Fitting a minibinder to a strand edge of protein yippee-like

An exposed strand edge poses a mixed chemical problem: its backbone offers hydrogen bonds, while its side chains put greasy and charged groups close together. The target here, protein yippee-like from Rhabditomorpha, presents such an edge, flanked by loops and a short helix. Every structure, and every gain or loss described, is a computed estimate rather than a measurement.

The target sequence is: MKVLEPSQKENTPKMKAKTFQVGGYDQGIDMLIDQFQHYLPEGDRCYSCIHCRANLASHNDLISKSFQGSQGKAYLFNSVVNVGCGPAEERILLTGAHTVADIYCECCKTTLGWKYEHAYESSQKYKEGKFIIELAHMVKDNGWEGSDEKRKSIS

The starting binder, 91 residues long, is: SDEEVVEELDAELNAKNVVVAKRKGSKVNPGAPDVLDKLLPLFRRYAKKSPAARKFVIKRLKEFLRIFKENGATEQAEKIEAALKEIEAMQ

A model of the two together, with the target as the first chain:
């Protein structure tokens, strides 16, 4: 079972320049906002925040497209970047009791979905530590060249 | 196989991701009763497909029933009692 493998090691923060000011600031100068952004491996098919375009998840970490949130379809990811968590709450789901925390884009604070922190039923433990992001909050960004899913809306 | 049927049901339930209740401290707030109207036909269908899926569904419905009774959600409890009686008779 390889659920933990590359995403845990690739989650180490790295500082990378990202220009968001209008004008001549393209020297790769780090903006204060950009110093907290993590970037996904070059070449990965990337999902990014629809509002601020911060990377959120790699397609390589996609576990399932078969989830649903309050705003429509949602994807389950093994790991994410640039994502903050709210307080954990106990929720009784159709599959049993879970502890979940709402999640948000760390860069622009838009609500994204939730994280499964604990699953009480043994059959549901595969979700522990995994992240749900609703398609309404994502766009396909980098790395989709040559894919039939390139430039498609995810919603 | 029985295991494949249970996996299929699990995927369908996650696709719906309906919150049955939320706990805040000692308080549990049940969900809306009309959500069960769409869910219970799904449970009945899977309970007919396999003994393992029927066992899974019965366990979930008993948990929901306890929660709804304990928190005064009478309409939800009645819907679940009716479904549970029907599904247990399949055994």
């Amino acid at each position: 079972m390889k659920v933990l493998e590359p995403s845990q090691k690739e989650n180490t923060p790295k500082m990378k320049a990202k220009t968001f000011q209008v004008g001549g600031y393209d020297q790769g100068i780090d903006m204060l906002i950009d110093q907290f952004q993590h970037y996904l491996p070059e070449g990965d098919r990337c999902y990014s925040c629809i509002h601020c375009r911060a990377n959120l998840a790699s397609h390589n970490d996609l576990i399932s497209k078969s989830f649903q949130g309050s705003q429509g379809k949602a994807y389950l990811f093994n790991s994410v970047v640039n994502v903050g968590c709210g307080p954990a709450e106990e929720r009784i789901l159709l599959t049993g009791a879970h502890t979940v925390a709402d999640i948000y884009c760390e860069c622009c604070k838009t609500t994204l979905g939730w994280k499964y922190e604990h699953a009480y039923e043994s059959s549901q433990k595969y979700k522990e530590g995994k992240f749900i992001i609703e398609l309404a909050h994502m766009v396909k960004d980098n790395g989709w060249e040559g894919s039939d899913e390139k430039r498609k809306s995810i919603s | 196989s029985d295991e494949e049927v249970v996996e299929e049901l699990d995927a369908e339930l996650n696709a719906k991701n309906v919150v049955v209740a939320k706990r805040k401290g000692s308080k549990v707030n049940p969900g809306a009763p009309d959500v069960l109207d769409k869910l219970l036909p799904l449970f009945r269908r899977y309970a007919k497909k396999s003994p393992a899926a029927r066992k899974f569904v019965i366990k979930r419905l008993k948990e929901f029933l306890r929660i709804f009774k304990e928190n005064g959600a009478t309409e939800q409890a009645e819907k679940i009692e009716a479904a549970l009686k029907e599904i247990e008779a399949m055994q």

Binder Val20 and Ala21 pair their backbone with target Ile92. The binder's first helix reaches target Phe67, Leu94 and Tyr126, and its third helix meets target Glu121. Each variant is made from the best design so far, the incumbent, and compared with it.

What happens with N14Y and R23K? Binder Asn14 packs on target Phe67 and hydrogen-bonds to Tyr126 and Lys127, while binder Arg23 makes a backbone hydrogen bond and a salt bridge with target Glu90. The modelled interface deteriorates, and the starting design stays. The variant has no reliable pose, so its contacts are unknown. Tyrosine may be too bulky for the small amide's polar niche, though the replacements are not separated.

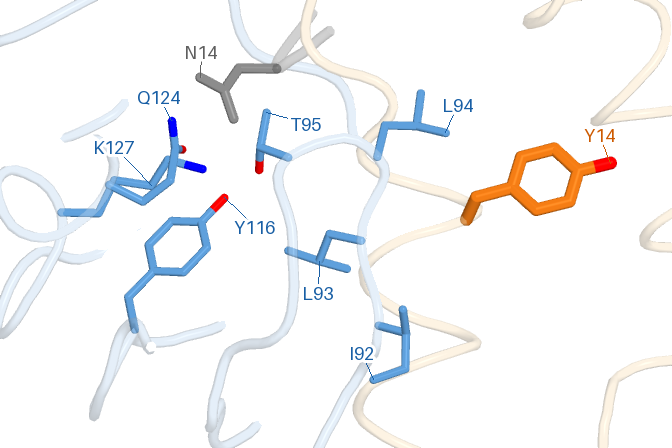
N14Y on the earlier design's pose near target Thr95, Gln124 and Lys127, with the old side chain gray, the new one orange and target residues blue. In every panel, a dashed line is a polar contact in that particular model; the discussion ignores those that don't recur across predictions.

How does K24P fare? Binder Lys24, in the loop after the strand, only grazes target Glu89. The variant is far superior by the score and becomes the incumbent. Pro24 packs on target Ile92, binder Lys16 gains target Leu94, and binder Lys22 pairs its backbone with target Arg91. Binder Arg23 gives up its backbone bond and salt bridge to target Glu90, and binder Val20 leaves target Leu94. Nonpolar packing and a stiffer loop plausibly outweigh those losses.

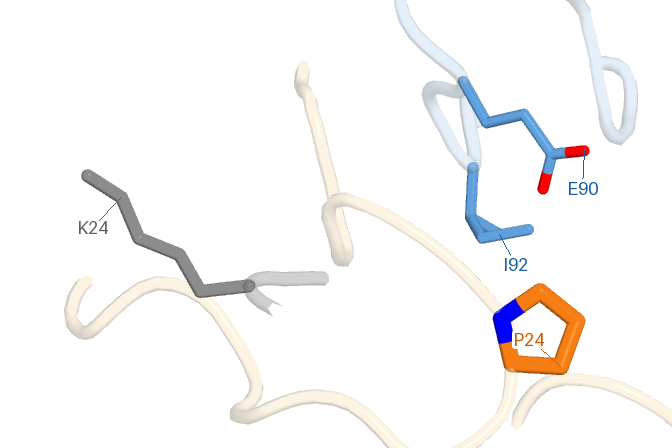
K24P beside target Glu90 and Ile92, with the old binder laid onto the new pose.

What follows from V20A with L39M? Binder Val20 bonds to the backbone of target Ile92 and packs against it, and binder Leu39, in the second helix, rests on target Leu94. The pair is expected to reduce affinity greatly and is dropped. No dependable placement emerges. Alanine is smaller and less suited to strands than valine, and methionine is more flexible than leucine, so either could loosen the hydrophobic patch.

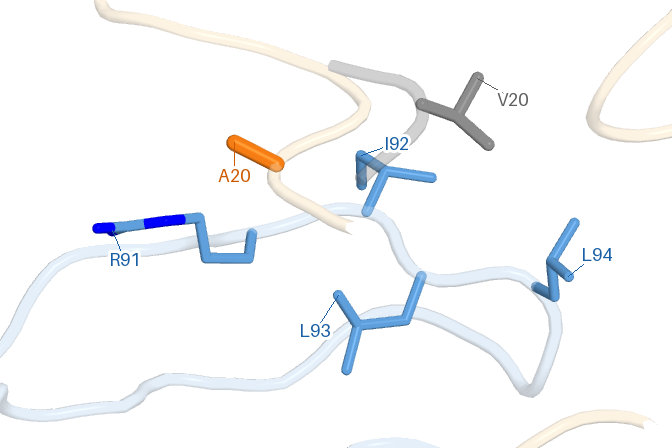
V20A on the earlier design's pose, facing target Arg91 through Leu94.

And K16M with R23K? Binder Lys16, at the end of the first helix, lies on target Leu94, and binder Arg23 now packs on target Glu90. The modelled interface improves, and both replacements are carried forward. Met16 keeps the Leu94 contact, while Lys23 only brushes target Glu90 and Ile92. Methionine probably suits a leucine neighbor because it offers similar reach without a charge, but neither replacement is tested alone.

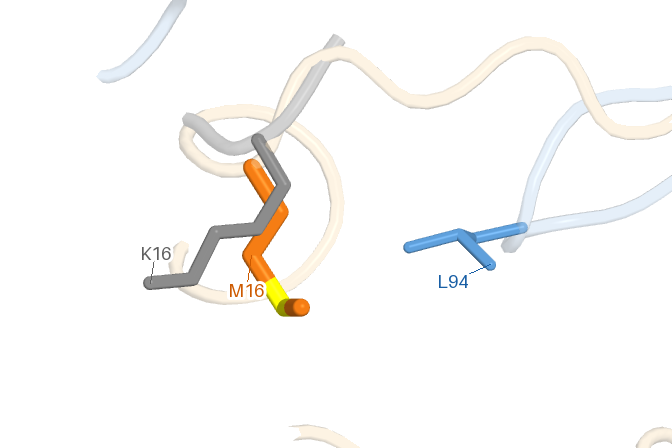
K16M next to target Leu94.

What do L13N and P24V do together? Binder Leu13 packs on target Leu94 and Thr95, and binder Pro24 on target Glu90 and Ile92. By the score this variant is far inferior, so the incumbent stands. The binder cannot be placed with confidence. Asparagine puts a polar amide where leucine covers a nonpolar surface, a likely cost, and valine removes proline's restraint on the loop.

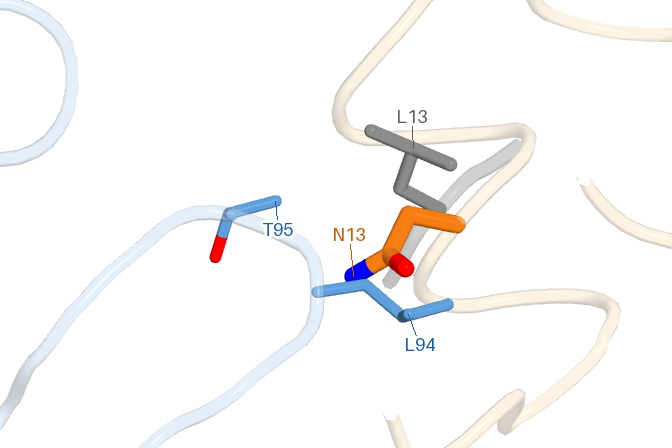
L13N on the earlier design's pose, beside target Leu94 and Thr95.

What if L13N is paired with P24R? The same binder residues change, Leu13 over target Leu94 and Thr95, and Pro24 against target Glu90 and Ile92. Again the modelled interface deteriorates sharply, and the variant is set aside without a trustworthy pose. The shared L13N is the natural suspect, although both variants also remove the proline.

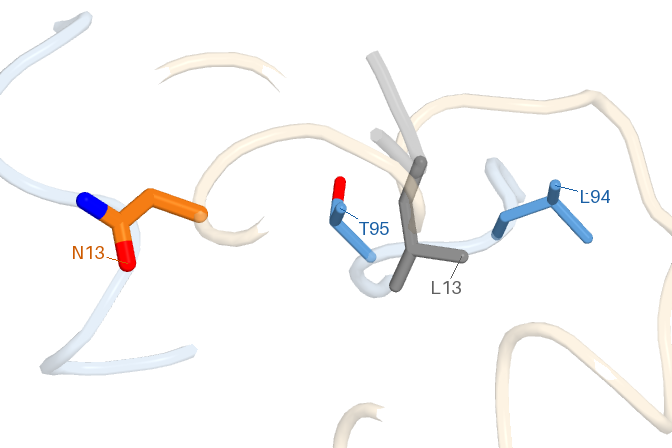
L13N from the variant with P24R, on the earlier design's pose near target Leu94 and Thr95.

How do N14S and R60K compare with the incumbent? Binder Asn14 contacts target Phe67, Tyr126 and Lys127, while binder Arg60, in the third helix, packs on target Thr95 and Glu121 and forms a salt bridge with the latter. A large drop in affinity is expected, and neither is kept. The pose is uncertain. Serine may be too short for asparagine's hydrogen bonds, and lysine keeps the charge but lacks arginine's broad, flat guanidinium group.

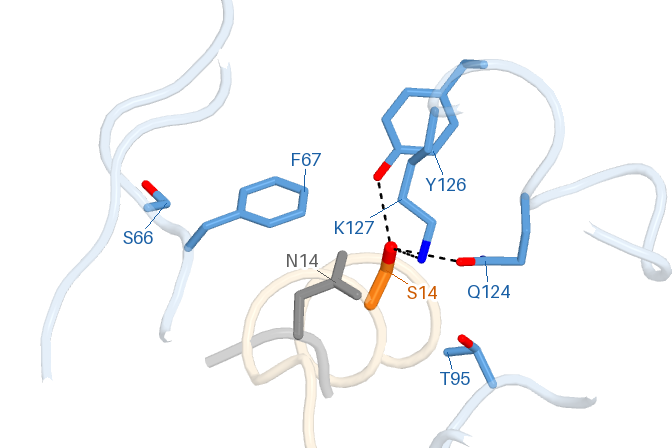
N14S among target Phe67, Gln124, Tyr126 and Lys127.

What comes of V20A with F56I? Binder Val20 pairs with and packs on target Ile92, whereas binder Phe56 just skims target Ser123 and Gln124. The result is far inferior by the score and is discarded. Ala20 loses the backbone bond and only grazes target Ile92 and Leu94, and Ile56 makes no lasting contact. Binder Asn14 and Arg60 gain hydrogen bonds, but binder Val19 leaves target Arg91 and Leu93, and binder Asn17 leaves target Gly69. This suggests that valine helps seat the whole strand, though F56I may contribute.

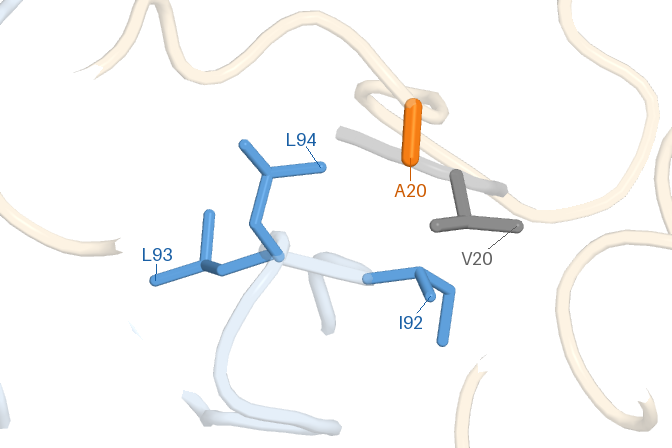
V20A opposite target Ile92, Leu93 and Leu94.

What does R60W do alone? Binder Arg60 lies against target Thr95 and pairs its charge with Glu121. The modelled interface deteriorates greatly, so arginine stays. No reliable pose is found. Here the loss belongs to a single replacement, probably because a bulky, neutral indole can neither form the salt bridge nor fit as arginine does.

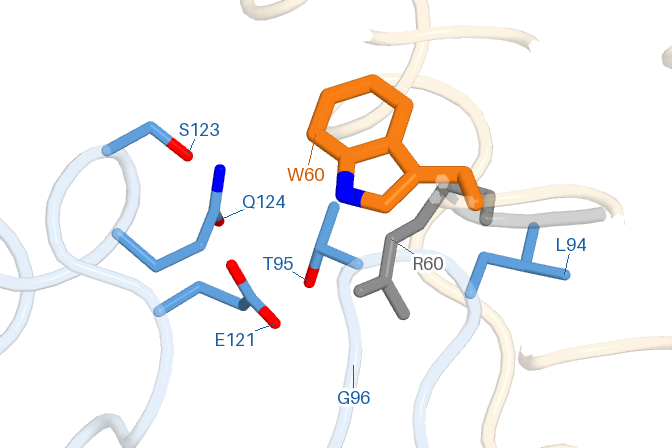
R60W near target Thr95, Gly96 and Glu121.

Where do K22E and P24W lead? Binder Lys22 shares a backbone hydrogen bond with target Arg91, and binder Pro24 packs on target Glu90 and Ile92. Together they are expected to enhance affinity, and this variant is the new incumbent. Trp24 packs on target Glu90 and Tyr120, and the backbones of binder Lys23 and Trp24 hydrogen-bond to Glu90. Glu22 loses the backbone bond and merely brushes target Glu90 and Arg91, while binder Glu63 no longer sits near the like-charged target Glu121. Aromatic packing and removal of a positive charge near Arg91 are both plausible contributors.

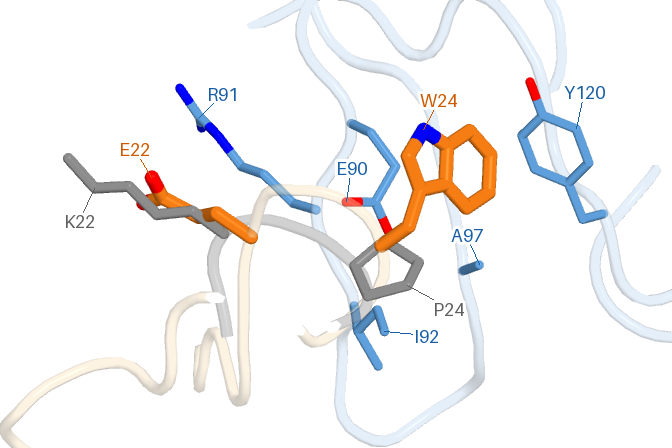
P24W and K22E with target Glu90, Arg91, Ile92 and Tyr120.

What is the effect of M16L with E22F? Binder Met16 packs on target Leu94, and binder Glu22 lightly touches target Glu90 and Arg91. The score puts this variant far below the incumbent, which remains. Leu16 still meets Leu94, and Phe22 packs on Arg91. However, binder Val19 loses Arg91, binder Lys23 and Trp24 lose their hydrogen bonds to Glu90, and binder Glu63 is again near target Glu121. The new ring may gain its contact by displacing its neighbors.

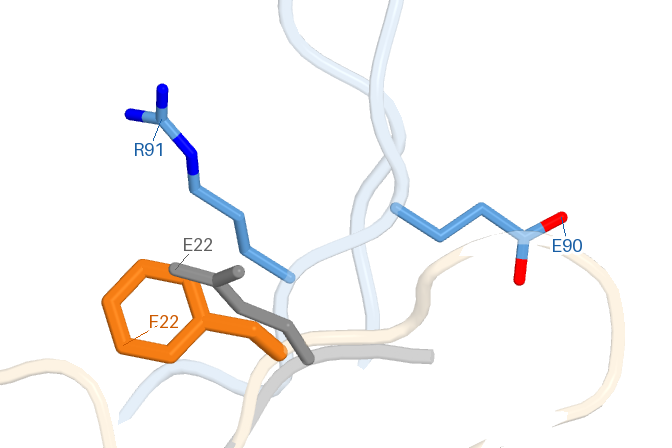
E22F beside target Glu90 and Arg91.

How about F56L and R60M? Binder Phe56 grazes target Thr95, Ser123 and Gln124, and binder Arg60 packs on target Thr95 and salt-bridges to Glu121. Predicted affinity falls steeply, and the pair is dropped. Leu56 has no steady partner, and Met60 only brushes target Leu94. Binder Val18 and Glu22 gain backbone pairing, but the binder loop's hydrogen bonds to target Glu90 vanish. The lost salt bridge is a likely cause, though the lysine variant hints that arginine's shape matters too.

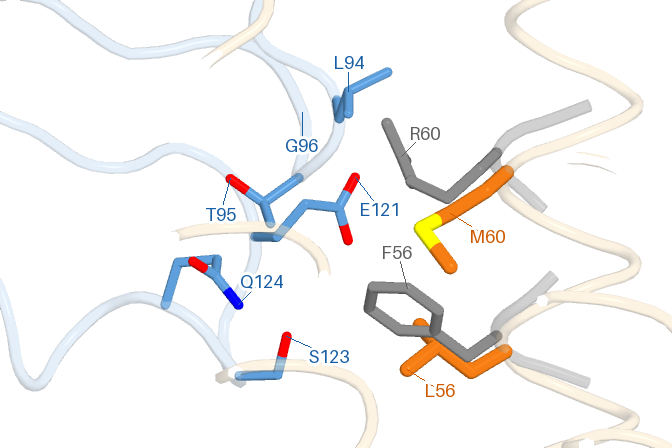
R60M and F56L near target Leu94, Thr95, Glu121 and Ser123.

What happens when V20L accompanies K59P? Binder Val20 pairs with target Ile92 and packs on Ile92 and Leu94, while binder Lys59 forms a salt bridge with target Glu121. The modelled interface deteriorates markedly, leaving the incumbent in place. Leu20 keeps Ile92 but loses Leu94, Pro59 makes no stable contact, and binder Glu22 comes near the like-charged target Glu89. Proline removes the salt bridge and probably distorts the third helix, so leucine's share is unclear.

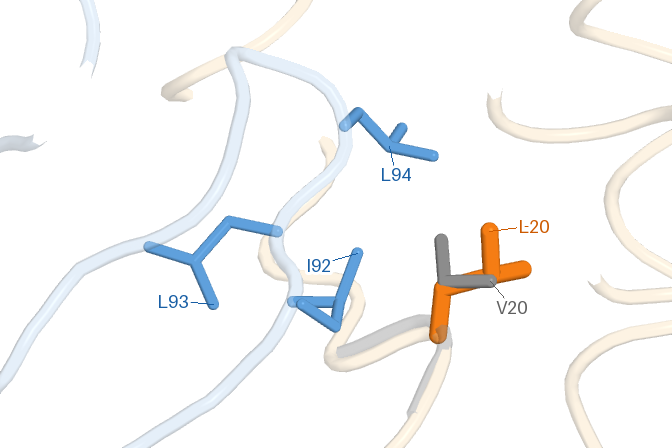
V20L against target Ile92, Leu93 and Leu94.

What do A11S and A21W bring? Binder Ala11 barely reaches target Ser66, and binder Ala21 pairs with and packs on target Ile92. This variant is much inferior by the score and is not retained. Ser11 and Trp21 preserve those contacts, and binder Arg60 gains target Gly96. Binder Lys23 switches to pairing with the backbone of target Glu90, while binder Trp24 loses both its hydrogen bond and its packing there. The added indole may crowd the neighboring loop.

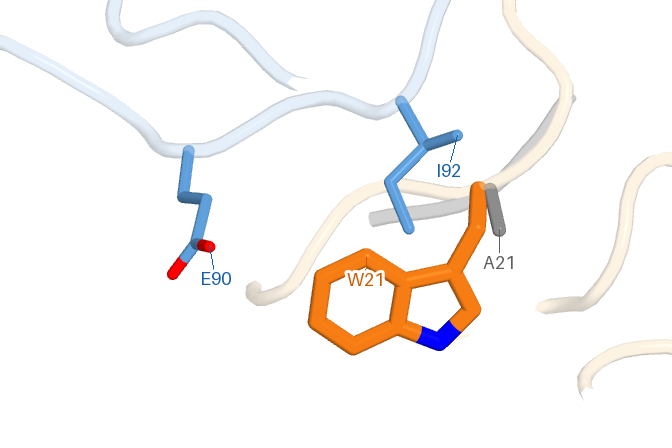
A21W next to target Glu90 and Ile92.

How does A11Q fare with F56R? Binder Ala11 skims target Ser66, and binder Phe56 skims target Thr95, Ser123 and Gln124. The pair is expected to reduce affinity substantially, so the incumbent holds. Gln11 still only grazes Ser66, and Arg56 hydrogen-bonds to Ser123. Binder Glu22 gains a backbone bond and salt bridge with target Arg91 but approaches target Glu89. Binder Asp10 loses target Tyr126, and binder Lys23 its bond to target Glu90. These mixed changes do not clearly explain so large a loss.

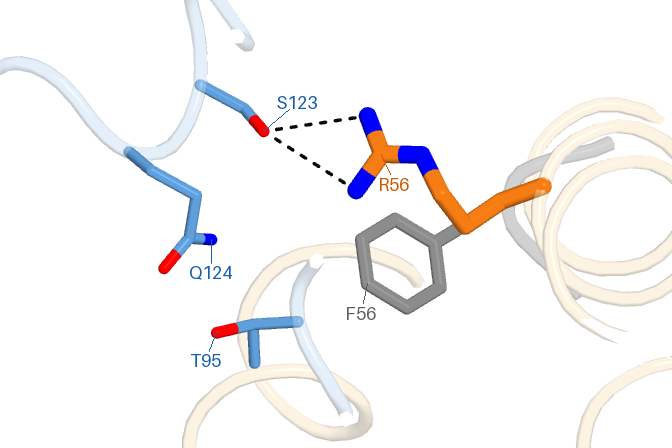
F56R near target Thr95, Ser123 and Gln124.

What results from N17F and V19Y? In the loop before the strand, binder Asn17 packs on target Gln68 and Gly69, and binder Val19 on target Arg91 and Leu93. The modelled interface deteriorates severely, and neither replacement is kept. The variant yields no dependable pose. Aromatic rings may be too large for this closely fitted stretch.

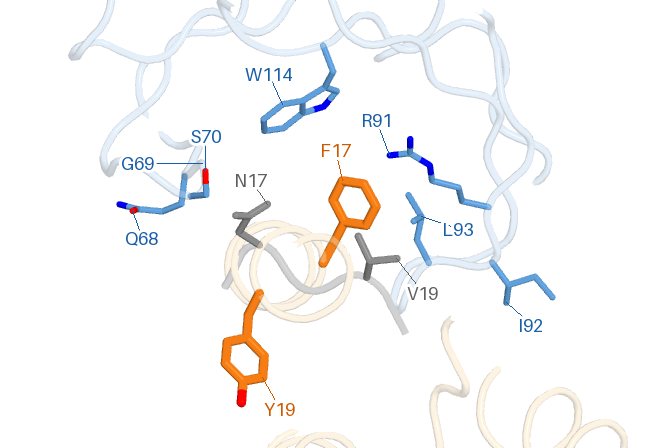
N17F and V19Y among target Gln68, Gly69, Arg91, Leu93 and Trp114.

The best design overall carries K16M, K22E, R23K and K24W, the last reached by way of proline. It is far superior to the start by the score, and its interface is predicted with confidence.

Its sequence is: SDEEVVEELDAELNAMNVVVAEKWGSKVNPGAPDVLDKLLPLFRRYAKKSPAARKFVIKRLKEFLRIFKENGATEQAEKIEAALKEIEAMQ

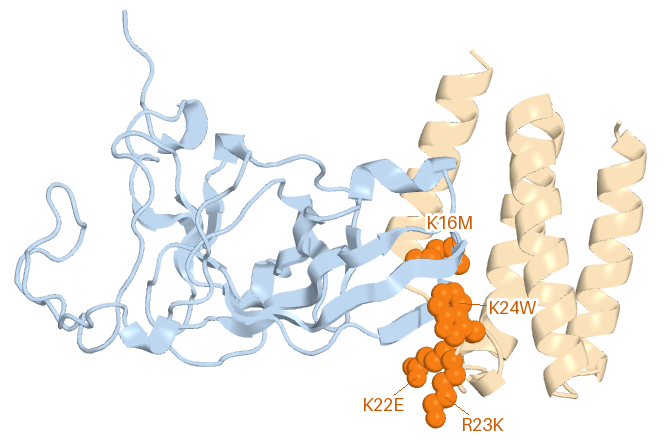
The final complex, with the target pale blue, the binder pale orange and side chains that differ from the start as orange spheres.

The predictions favor a compact binder strand, with Val19 on target Arg91 and Leu93, and Val20 and Ala21 paired with target Ile92. Around target Leu94 they favor nonpolar side chains: binder Leu13, Met16, Val18, Leu39 and Phe64. At binder position 24, a ring fares well, either proline on target Ile92 or tryptophan on target Glu90 and Tyr120, the latter alongside binder Glu22.

At the polar margins, the preferred designs keep binder Asp10 and Asn14 hydrogen-bonded to target Tyr126 and its neighbors, and binder Lys59 and especially Arg60 paired with target Glu121. The predictions disfavor polar groups at binder position 13, resizing at 14 or 20, aromatic bulk at 17, 19, 21 or 22, proline within the third helix, and replacing Phe56 or Arg60. Most of these cautions come from paired replacements, so only R60W is individually shown to be costly in the model.